The target was the UPF0235 protein HOE62_19090 from an Alphaproteobacteria bacterium.

Target sequence: MPTPTDTPFDLGPKGLSLQIKLTPNSRANRIDGIEVSEDGPVLKIRVTAVPEKGKANKALIKLLTKETGVAGSRFEVVSGTTSRKKRLNIADDDNALLSQLVEWSKTLSAKN

Starting binder sequence: SVFDMKEIRKMVSKANSETDLEAALIYLRLVERILKKQKSKEAEKEAKRISAYISIVENRLRRVRARRQ

Modelled complex:
């Protein structure tokens, strides 16, 4: 069970790293919350888009942009391009987004 | 402020072992306490960054400890 201090964000080479568990071909586009696994907290997300031809990845970034306010161009899928378990880099040269995104993720834990 | 945020980020990035993560956590909590006593907008921003680093280190520490069991 996630705790208030669980966050799917970590430091990455271009700023931040974000761990995702993506369910494509779903009934809705939404962020389900934080799931804690042996590899640490992951952000559970579902999208209606099919998994083929990068459509699910594009829908994922669109949803993250909408929910976080972070420009979509800052996100890059760096592992798990064809996998439900994904890691994204978030470009953040000044580390300016770190506190904002960690705080945002805590609101997801409180809602569960 | 008196704290070098670039050096703190480097320290957090390098903290991998349980011992290093525990030491980082002690240091970060001290830095956060000091910054929260200051009454400037810069110290508030820095304290929020430190709080986020604490969350990251706590997550890493939980993961390292879980693997040992």
């Amino acid at each position: 069970m996630p705790t208030p201090t669980d966050t799917p964000f970590d430091l990455g080479p271009k700023g931040l790293s974000l761990q995702i568990k993506l369910t494509p071909n779903s009934r809705a586009n939404r962020i389900d919350g934080i799931e804690v696994s042996e590899d640490g907290p992951v952000l559970k997300i579902r999208v209606t888009a099919v998994p083929e031809k990068g459509k699910a990845n594009k829908a994922l970034i669109k949803l993250l942009t909408k929910e976080t306010g972070v420009a979509g161009s800052r996100f890059e899928v760096v592992s798990g391009t064809t996998s439900r378990k994904k890691r994204l880099n978030i470009a953040d040269d000044d580390n300016a987004l770190l506190s904002q995104l960690v705080e945002w993720s805590k609101t997801l834990s409180a809602k569960n | 402020s008196v704290f070098d945020m670039k050096e703190i980020r480097k320290m957090v990035s390098k903290a991998n072992s349980e011992t290093d993560l525990e030491a980082a956590l002690i240091y970060l909590r001290l830095v956060e306490r000091i910054l929260k006593k200051q009454k400037s907008k810069e110290a508030e921003k820095e304290a929020k960054r430190i709080s986020a680093y604490i969350s990251i280190v706590e997550n890493r520490l939980r993961r390292v400890r879980a693997r040992r069991q």

All structures and effects on binding here were computed rather than measured, and may be mistaken.

Round 1 made the edits N59->Y and R67->H in the binder's third helix, and the variant was far less likely to bind, by the model. N59 had hydrogen-bonded to the backbone of the target's T7 and rested against P41, while R67 had only grazed the target's E38 and D39. The variant could not be placed reliably on the target. A tyrosine may have been too large for the space at 59, but the edits were not tested separately. The starting design remained the incumbent.

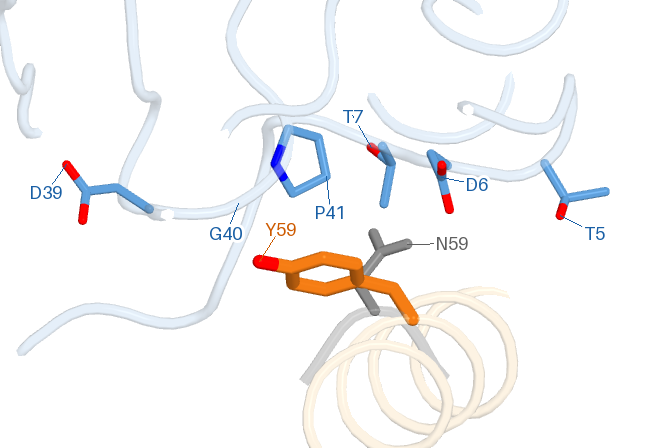
The binder's N59->Y near the target's T5, D6, T7, D39, G40 and P41, with the old side chain gray, the new one orange and target residues blue. These views use one predicted model apiece and draw its polar contacts as dashes; some don't hold up in repeat predictions, and the text doesn't count them.

In round 2, R60->L, also in the third helix, was predicted to diminish binding sharply. The arginine had formed a salt bridge with the target's D10, whereas leucine, short and uncharged, hardly reached it. New packing of the binder's R9 on the target's N95, and of its I56 on L98, did not compensate. Since the edit came alone, it suggested that a positive partner for D10 mattered. It was discarded.

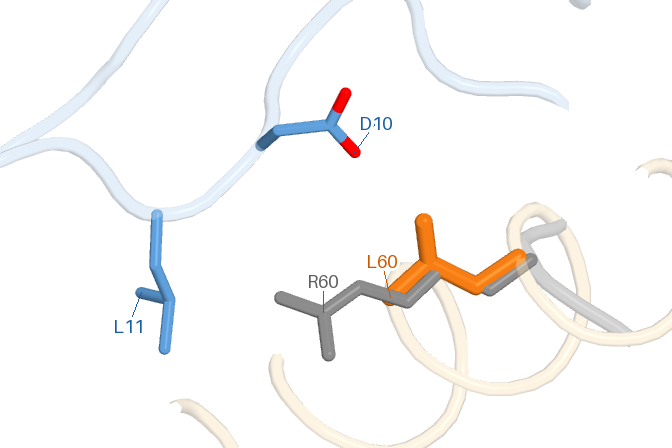
The binder's R60->L beside the target's D10 and L11.

Round 3 paired S55->A with A66->R in the third helix, and predicted affinity rose. Serine's hydrogen bond to the target's K106 disappeared, leaving alanine in light contact with T5 and V102. At binder position 66, where alanine had made no steady contact, arginine brushed the target's V36, S37 and G40. These contacts hardly explained the gain. Alanine favors helices, and arginine added positive charge near acidic target loops, so either could have helped. Both edits passed into the new incumbent.

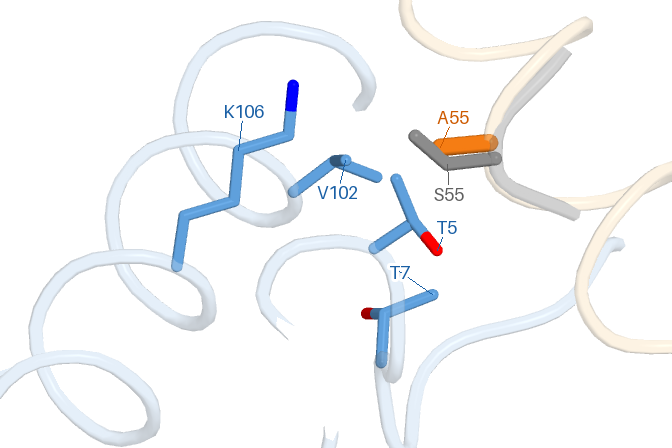
The binder's S55->A among the target's T5, T7, V102 and K106.

With E58->D and R62->Y in round 4, computed binding went down. Binder position 58 just skimmed the target's T5 with either acid. One helical turn along, R62 had hydrogen-bonded to T5, including its backbone, and formed a salt bridge with the target's D6; tyrosine kept no steady contact. That loss was the likelier cause, although aspartate is also a poorer helix former than glutamate. Neither edit was kept.

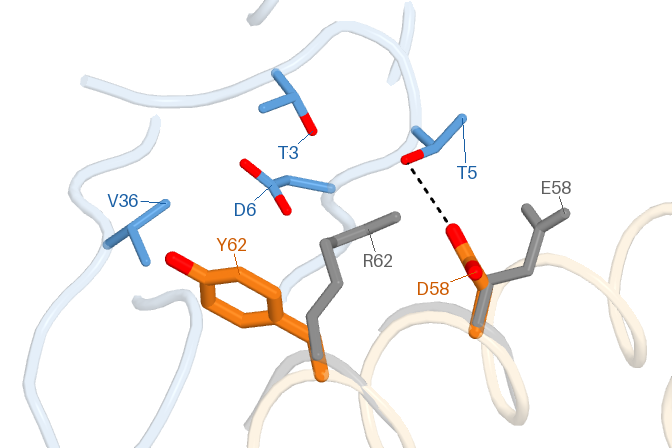
The binder's R62->Y and E58->D with the target's T3, T5, D6 and V36.

The edits of round 5, A52->T and A55->G, were computed to be strongly unfavorable. Threonine preserved alanine's packing on the target's helical L98, S99 and V102 and added a hydrogen bond to S99, while glycine lost steady contact with the target. The binder's R9 gained packing on N95, but its I56 came off L11 and its N59 let go of T7 and P41. Glycine and the β-branched threonine both suit a helix less well than alanine, so the third helix may have become less well seated. The incumbent stood.

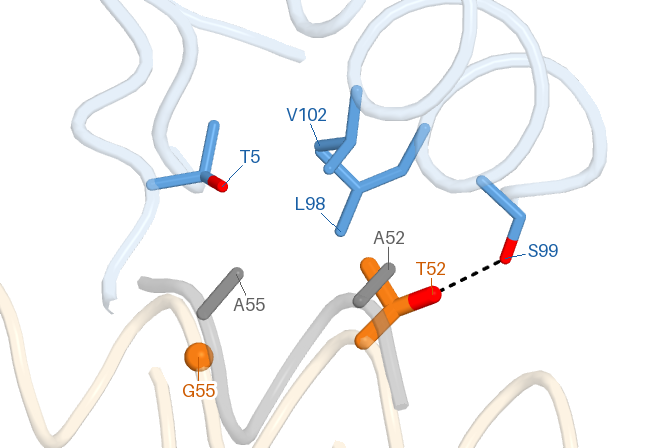
The binder's A52->T and A55->G facing the target's T5, L98, S99 and V102.

Round 6 tried A55->L with R60->M, and predicted affinity fell steeply. Leucine packed against the target's T5 and V102 more fully than alanine had, but methionine could not maintain the salt bridge to D10. The binder's R63 took over that bridge and its R9 packed on N95, while its I56 lost its packing on D10 and L11. The result echoed round 2, though leucine might also have wedged the helix away from the target. The pair was dropped.

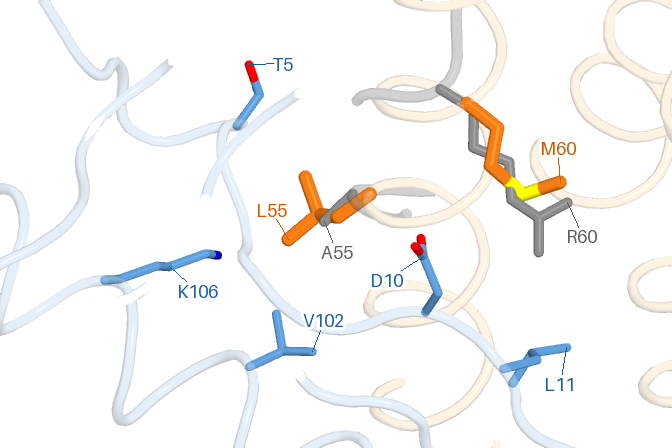
The binder's A55->L and R60->M with the target's T5, D10, L11, V102 and K106.

After A52->I and R63->K in round 7, the design was less likely to bind, by the model. Isoleucine met the same target residues as alanine, L98, S99 and V102, and lysine only grazed the target's D39, against which arginine had packed. The binder's R62 lost a hydrogen bond to T5, although its A55 and R9 gained packing on T5 and N95, respectively. Extra bulk at 52 or weaker contact at 63 could each have been responsible, and neither edit was retained.

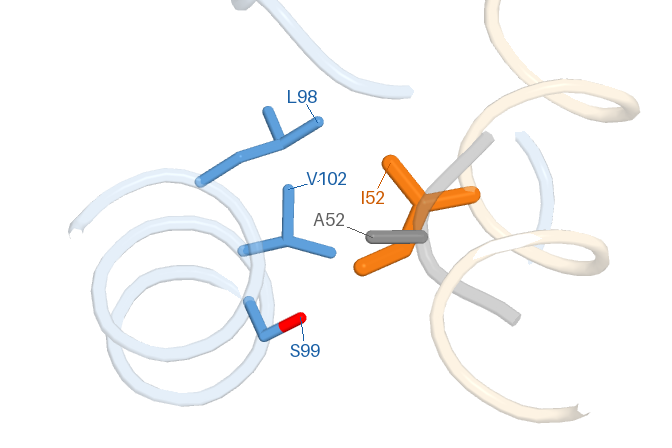
The binder's A52->I against the target's L98, S99 and V102.

Round 8 made the single edit R49->K, which left computed binding about level. Both side chains lay in the third helix at the rim of the interface, only lightly touching the target's N95, L98 and S99. Exchanging one long, positive residue for another apparently disturbed little there, and the incumbent kept its arginine.

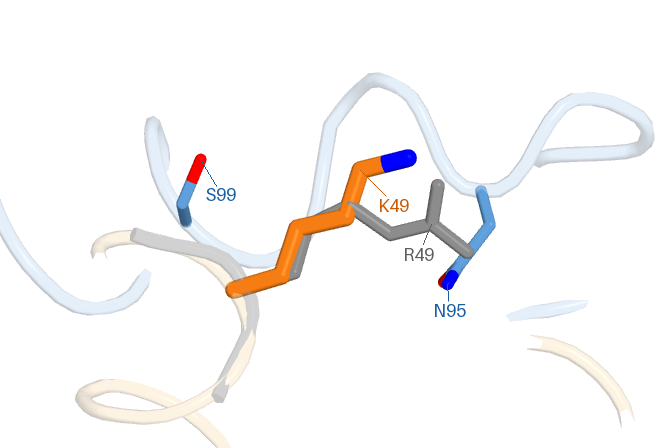
The binder's R49->K near the target's N95 and S99.

In round 9, V12->E together with R49->S was predicted to diminish binding greatly. V12, in the binder's first helix, had packed on L11 in a target strand, and glutamate scarcely touched that leucine. Serine at 49 kept faint contact with the target's N95 and S99 but no longer reached L98. Placing a charge against a hydrophobic side chain was a plausible cause. However, both edits also made the binder more negative opposite an acidic surface, so the blame could not be divided. Both were set aside.

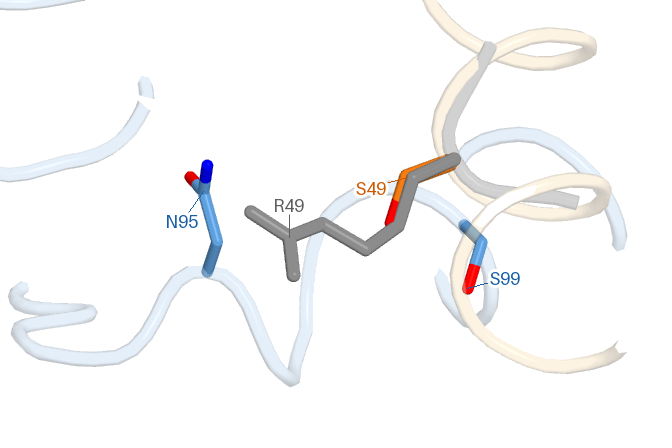
The binder's R49->S near the target's N95 and S99.

Round 10 tested R67->L, near the end of the third helix, and predicted affinity hardly moved. In the incumbent, R67 hydrogen-bonded to the backbone of the target's E38 and formed a salt bridge with D39; leucine merely brushed E38. Charge pairs at an exposed edge compete with water and often contribute little, which may be why this one was dispensable. The edit was not adopted.

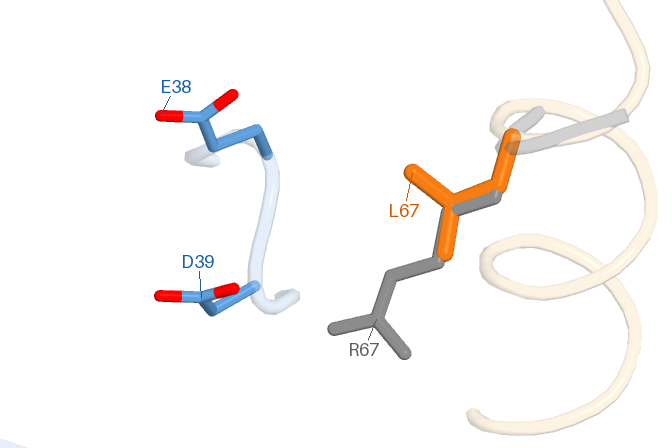
The binder's R67->L beside the target's E38 and D39.

Round 11 brought N59->T, and computed binding went up. Threonine retained asparagine's hydrogen bond to the backbone of the target's T7 and its packing on P41, and it also packed on D6. The binder's R66 gained a salt bridge to D6, while its R62 gave up one hydrogen bond to T5. With a hydroxyl and a methyl on a compact side chain, threonine seemed to fit this loop more snugly while still meeting its polar needs. This variant became the incumbent.

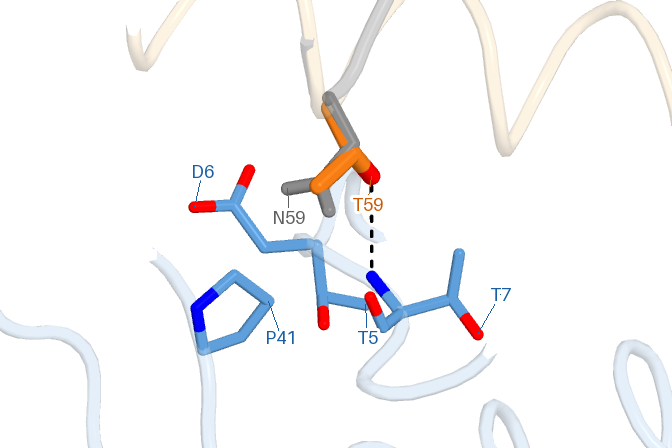
The binder's N59->T among the target's T5, D6, T7 and P41.

Round 12 combined the reversal T59->N with R62->Y, and the result was much less likely to bind, by the model. Asparagine bonded to the backbone of the target's T5 in place of threonine's contacts with D6, T7 and P41. Tyrosine held nothing steadily where arginine had engaged T5 and D6. The binder's R66 also lost its bridge to D6, and its R67 the bond to E38's backbone. The grip on the target's N-terminal loop appeared to have loosened at neighboring helical turns, and the incumbent was unchanged.

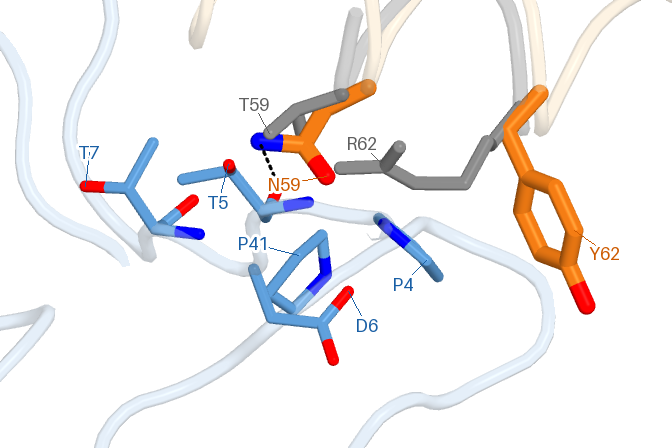
The binder's T59->N and R62->Y along the target's P4, T5, D6, T7 and P41.

The edit in round 13, S13->M in the first helix, was computed to be roughly neutral. Serine had been in slight contact with the target's L11, and methionine packed against it. That leucine was already covered by the binder's R9, V12, Y53 and I56, so another flexible side chain perhaps had little to add. Serine stayed.

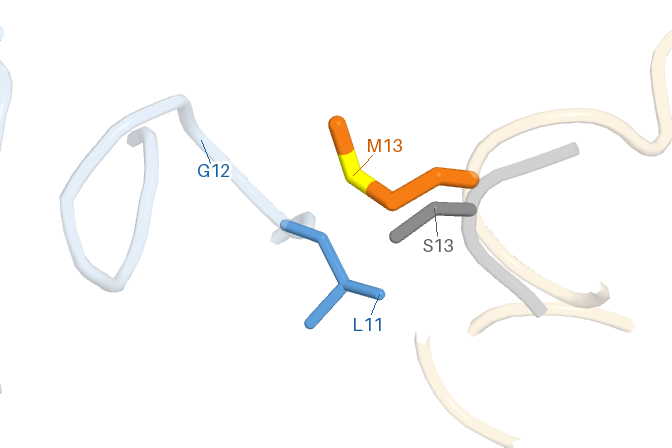
The binder's S13->M next to the target's L11 and G12.

With A52->K and R62->T in round 14, predicted affinity fell a long way. No reliable bound arrangement emerged, so the new contacts were unknown. The binder's A52 had nestled against the target's L98, S99 and V102, a largely nonpolar spot that seemed ill suited to a long, charged lysine. Threonine at 62 lacked the reach and charge that had let arginine engage the target's T5 and D6. Either edit might have sufficed, and both were discarded.

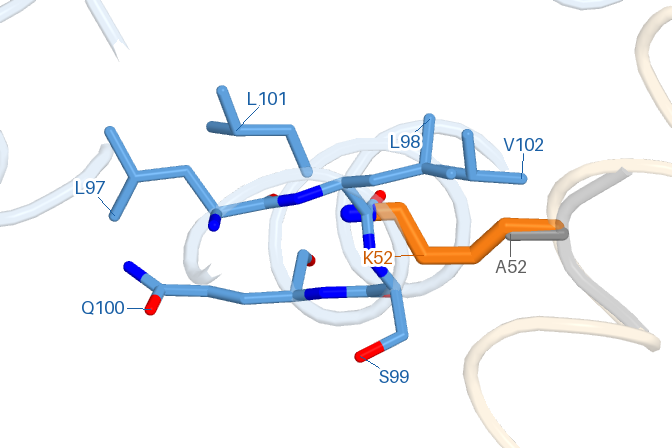
The binder's A52->K, laid onto the earlier design's pose, with the target's L97, L98, S99, Q100, L101 and V102.

Round 15 examined R62->Y alone, and it was computed to be highly unfavorable. Tyrosine only skimmed the target's P4, D6 and V36, replacing neither the hydrogen bond to T5's backbone nor the salt bridge to D6. The binder's T59 picked up a bond to that backbone but stopped packing on D6, and its R66 lost its own bridge to D6. This isolated an effect that had been mixed with others in rounds 4 and 12, and suggested that the loop needed a positive hydrogen-bond donor here. R62 was retained.

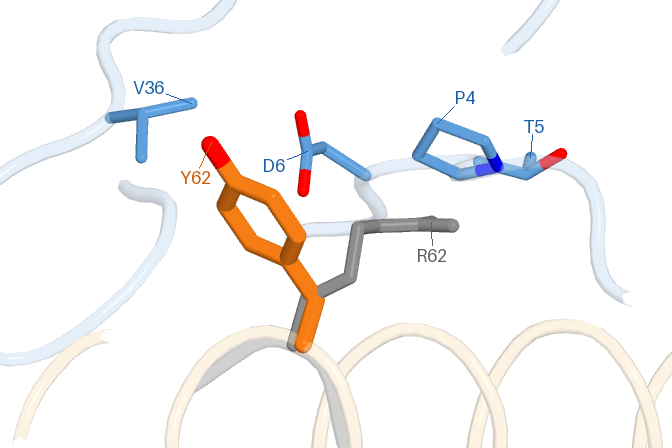
The binder's R62->Y with the target's P4, T5, D6 and V36.

In round 16, R9->W and R62->M sent computed binding far down. R9, in the binder's first helix, had packed on the target's L11 and hydrogen-bonded to N95 and the backbones of G12 and G15. Tryptophan only grazed L11 and N95, and methionine at 62 barely reached the target's D6. The binder's R66 and R67 lost their salt bridges and its R63 came off G40, although its T59 gained a bond to T5's backbone. Given round 15, losing R62 could have explained the drop, leaving tryptophan's share uncertain. The incumbent held.

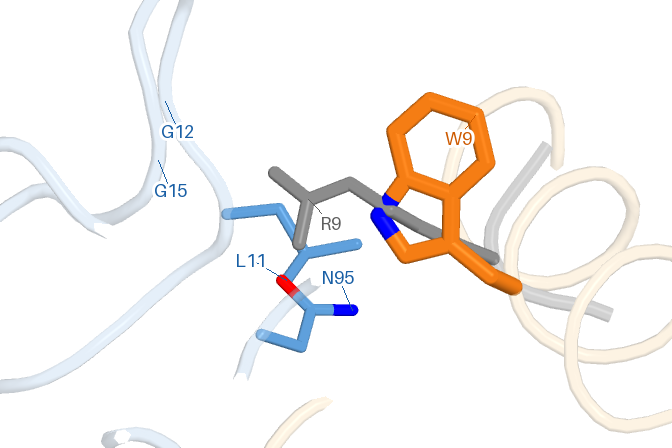
The binder's R9->W near the target's L11, G12, G15 and N95.

Round 17 made the edit R67->K, and the design was about as likely to bind as the incumbent, by the model. Lysine preserved the salt bridge to the target's D39 but not the hydrogen bond to E38's backbone. Together with the leucine of round 10, this pointed to a tolerant position. The edit was not carried forward.

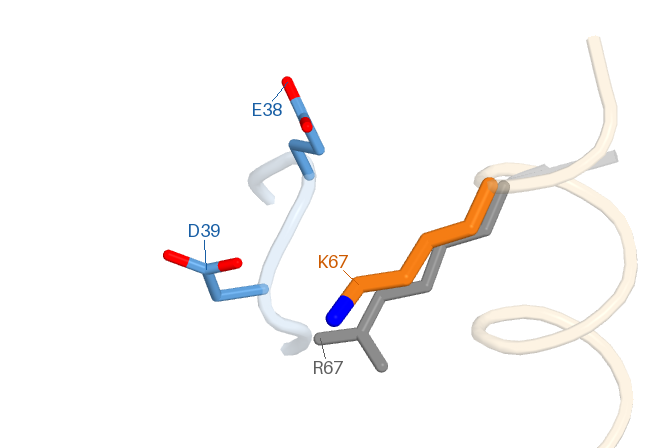
The binder's R67->K beside the target's E38 and D39.

For R9->H in round 18, predicted affinity stayed essentially where it was. Histidine still packed on the target's L11 but made none of arginine's hydrogen bonds to G12, G15 and N95. The binder's T59 and R62 each gained a hydrogen bond to T5, while T59's packing on D6 and the R66 bridge to D6 were lost. The bonds from position 9 were therefore either modest contributors or offset by this rearrangement, and the R66 bridge did not look essential. The incumbent kept R9.

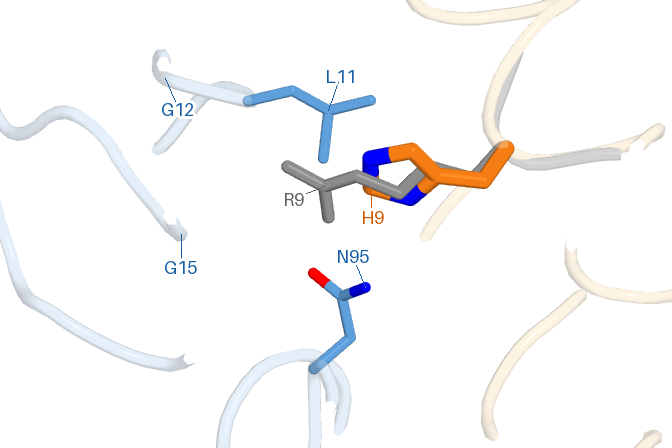
The binder's R9->H near the target's L11, G12, G15 and N95.

Round 19 tried K48->H in the third helix, which was predicted to leave binding largely unaltered. Lysine and histidine each made only glancing contact with the target's S99, so there was probably little to gain or lose. The edit was not taken up.

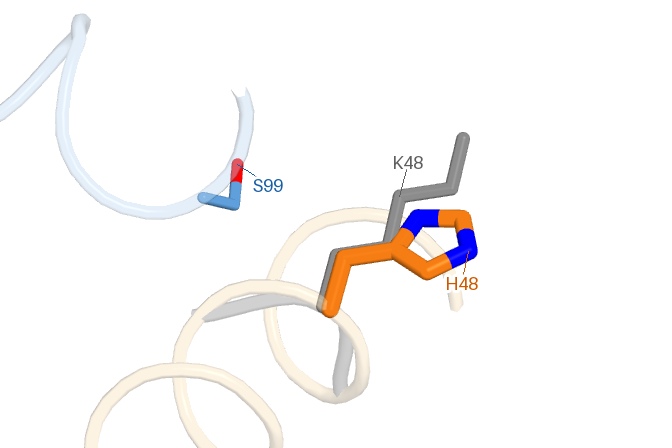
The binder's K48->H near the target's S99.

The best design overall was the incumbent from round 11, carrying S55->A, N59->T and A66->R. Its predicted binding was far better than that of the start, and its interface was modelled with confidence.

Final binder sequence: SVFDMKEIRKMVSKANSETDLEAALIYLRLVERILKKQKSKEAEKEAKRISAYIAIVETRLRRVRRRRQ

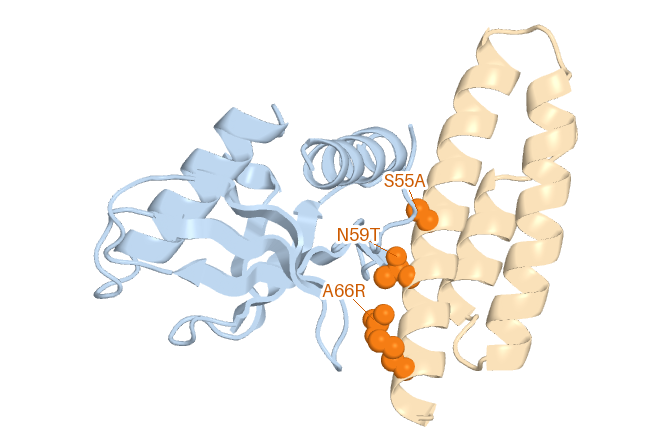
The whole final complex, with the target pale blue, the binder pale orange and the side chains that differ from the start as orange spheres.

Taken together, the predictions favored a binder whose third helix offered arginines to the target's aspartates: R60 to D10, and R62 to D6 and the backbone of T5. Every variant that put an uncharged residue at either position lost predicted affinity. Between them, the compact, polar threonine was preferred to asparagine at 59, where it met the target's D6, T7 and P41.

The predictions also favored nonpolar cover for the target's L11, supplied by the binder's V12, Y53 and I56, although the last two were never varied. Alanine appeared to suit binder position 52, against the target's L98, S99 and V102, and position 55 beside it, and the favored design had arginine at 63 and 66. The evidence at those positions and at 12 came only from paired edits, so bulk at 52, glycine or leucine at 55 and a negative charge at 12 were suspected liabilities. Binder positions 9, 13, 48, 49 and 67 each accepted a substitution with little predicted effect. The clearest thing to avoid, by the model, was trading the charge at 60 or 62 for a hydrophobic or aromatic side chain.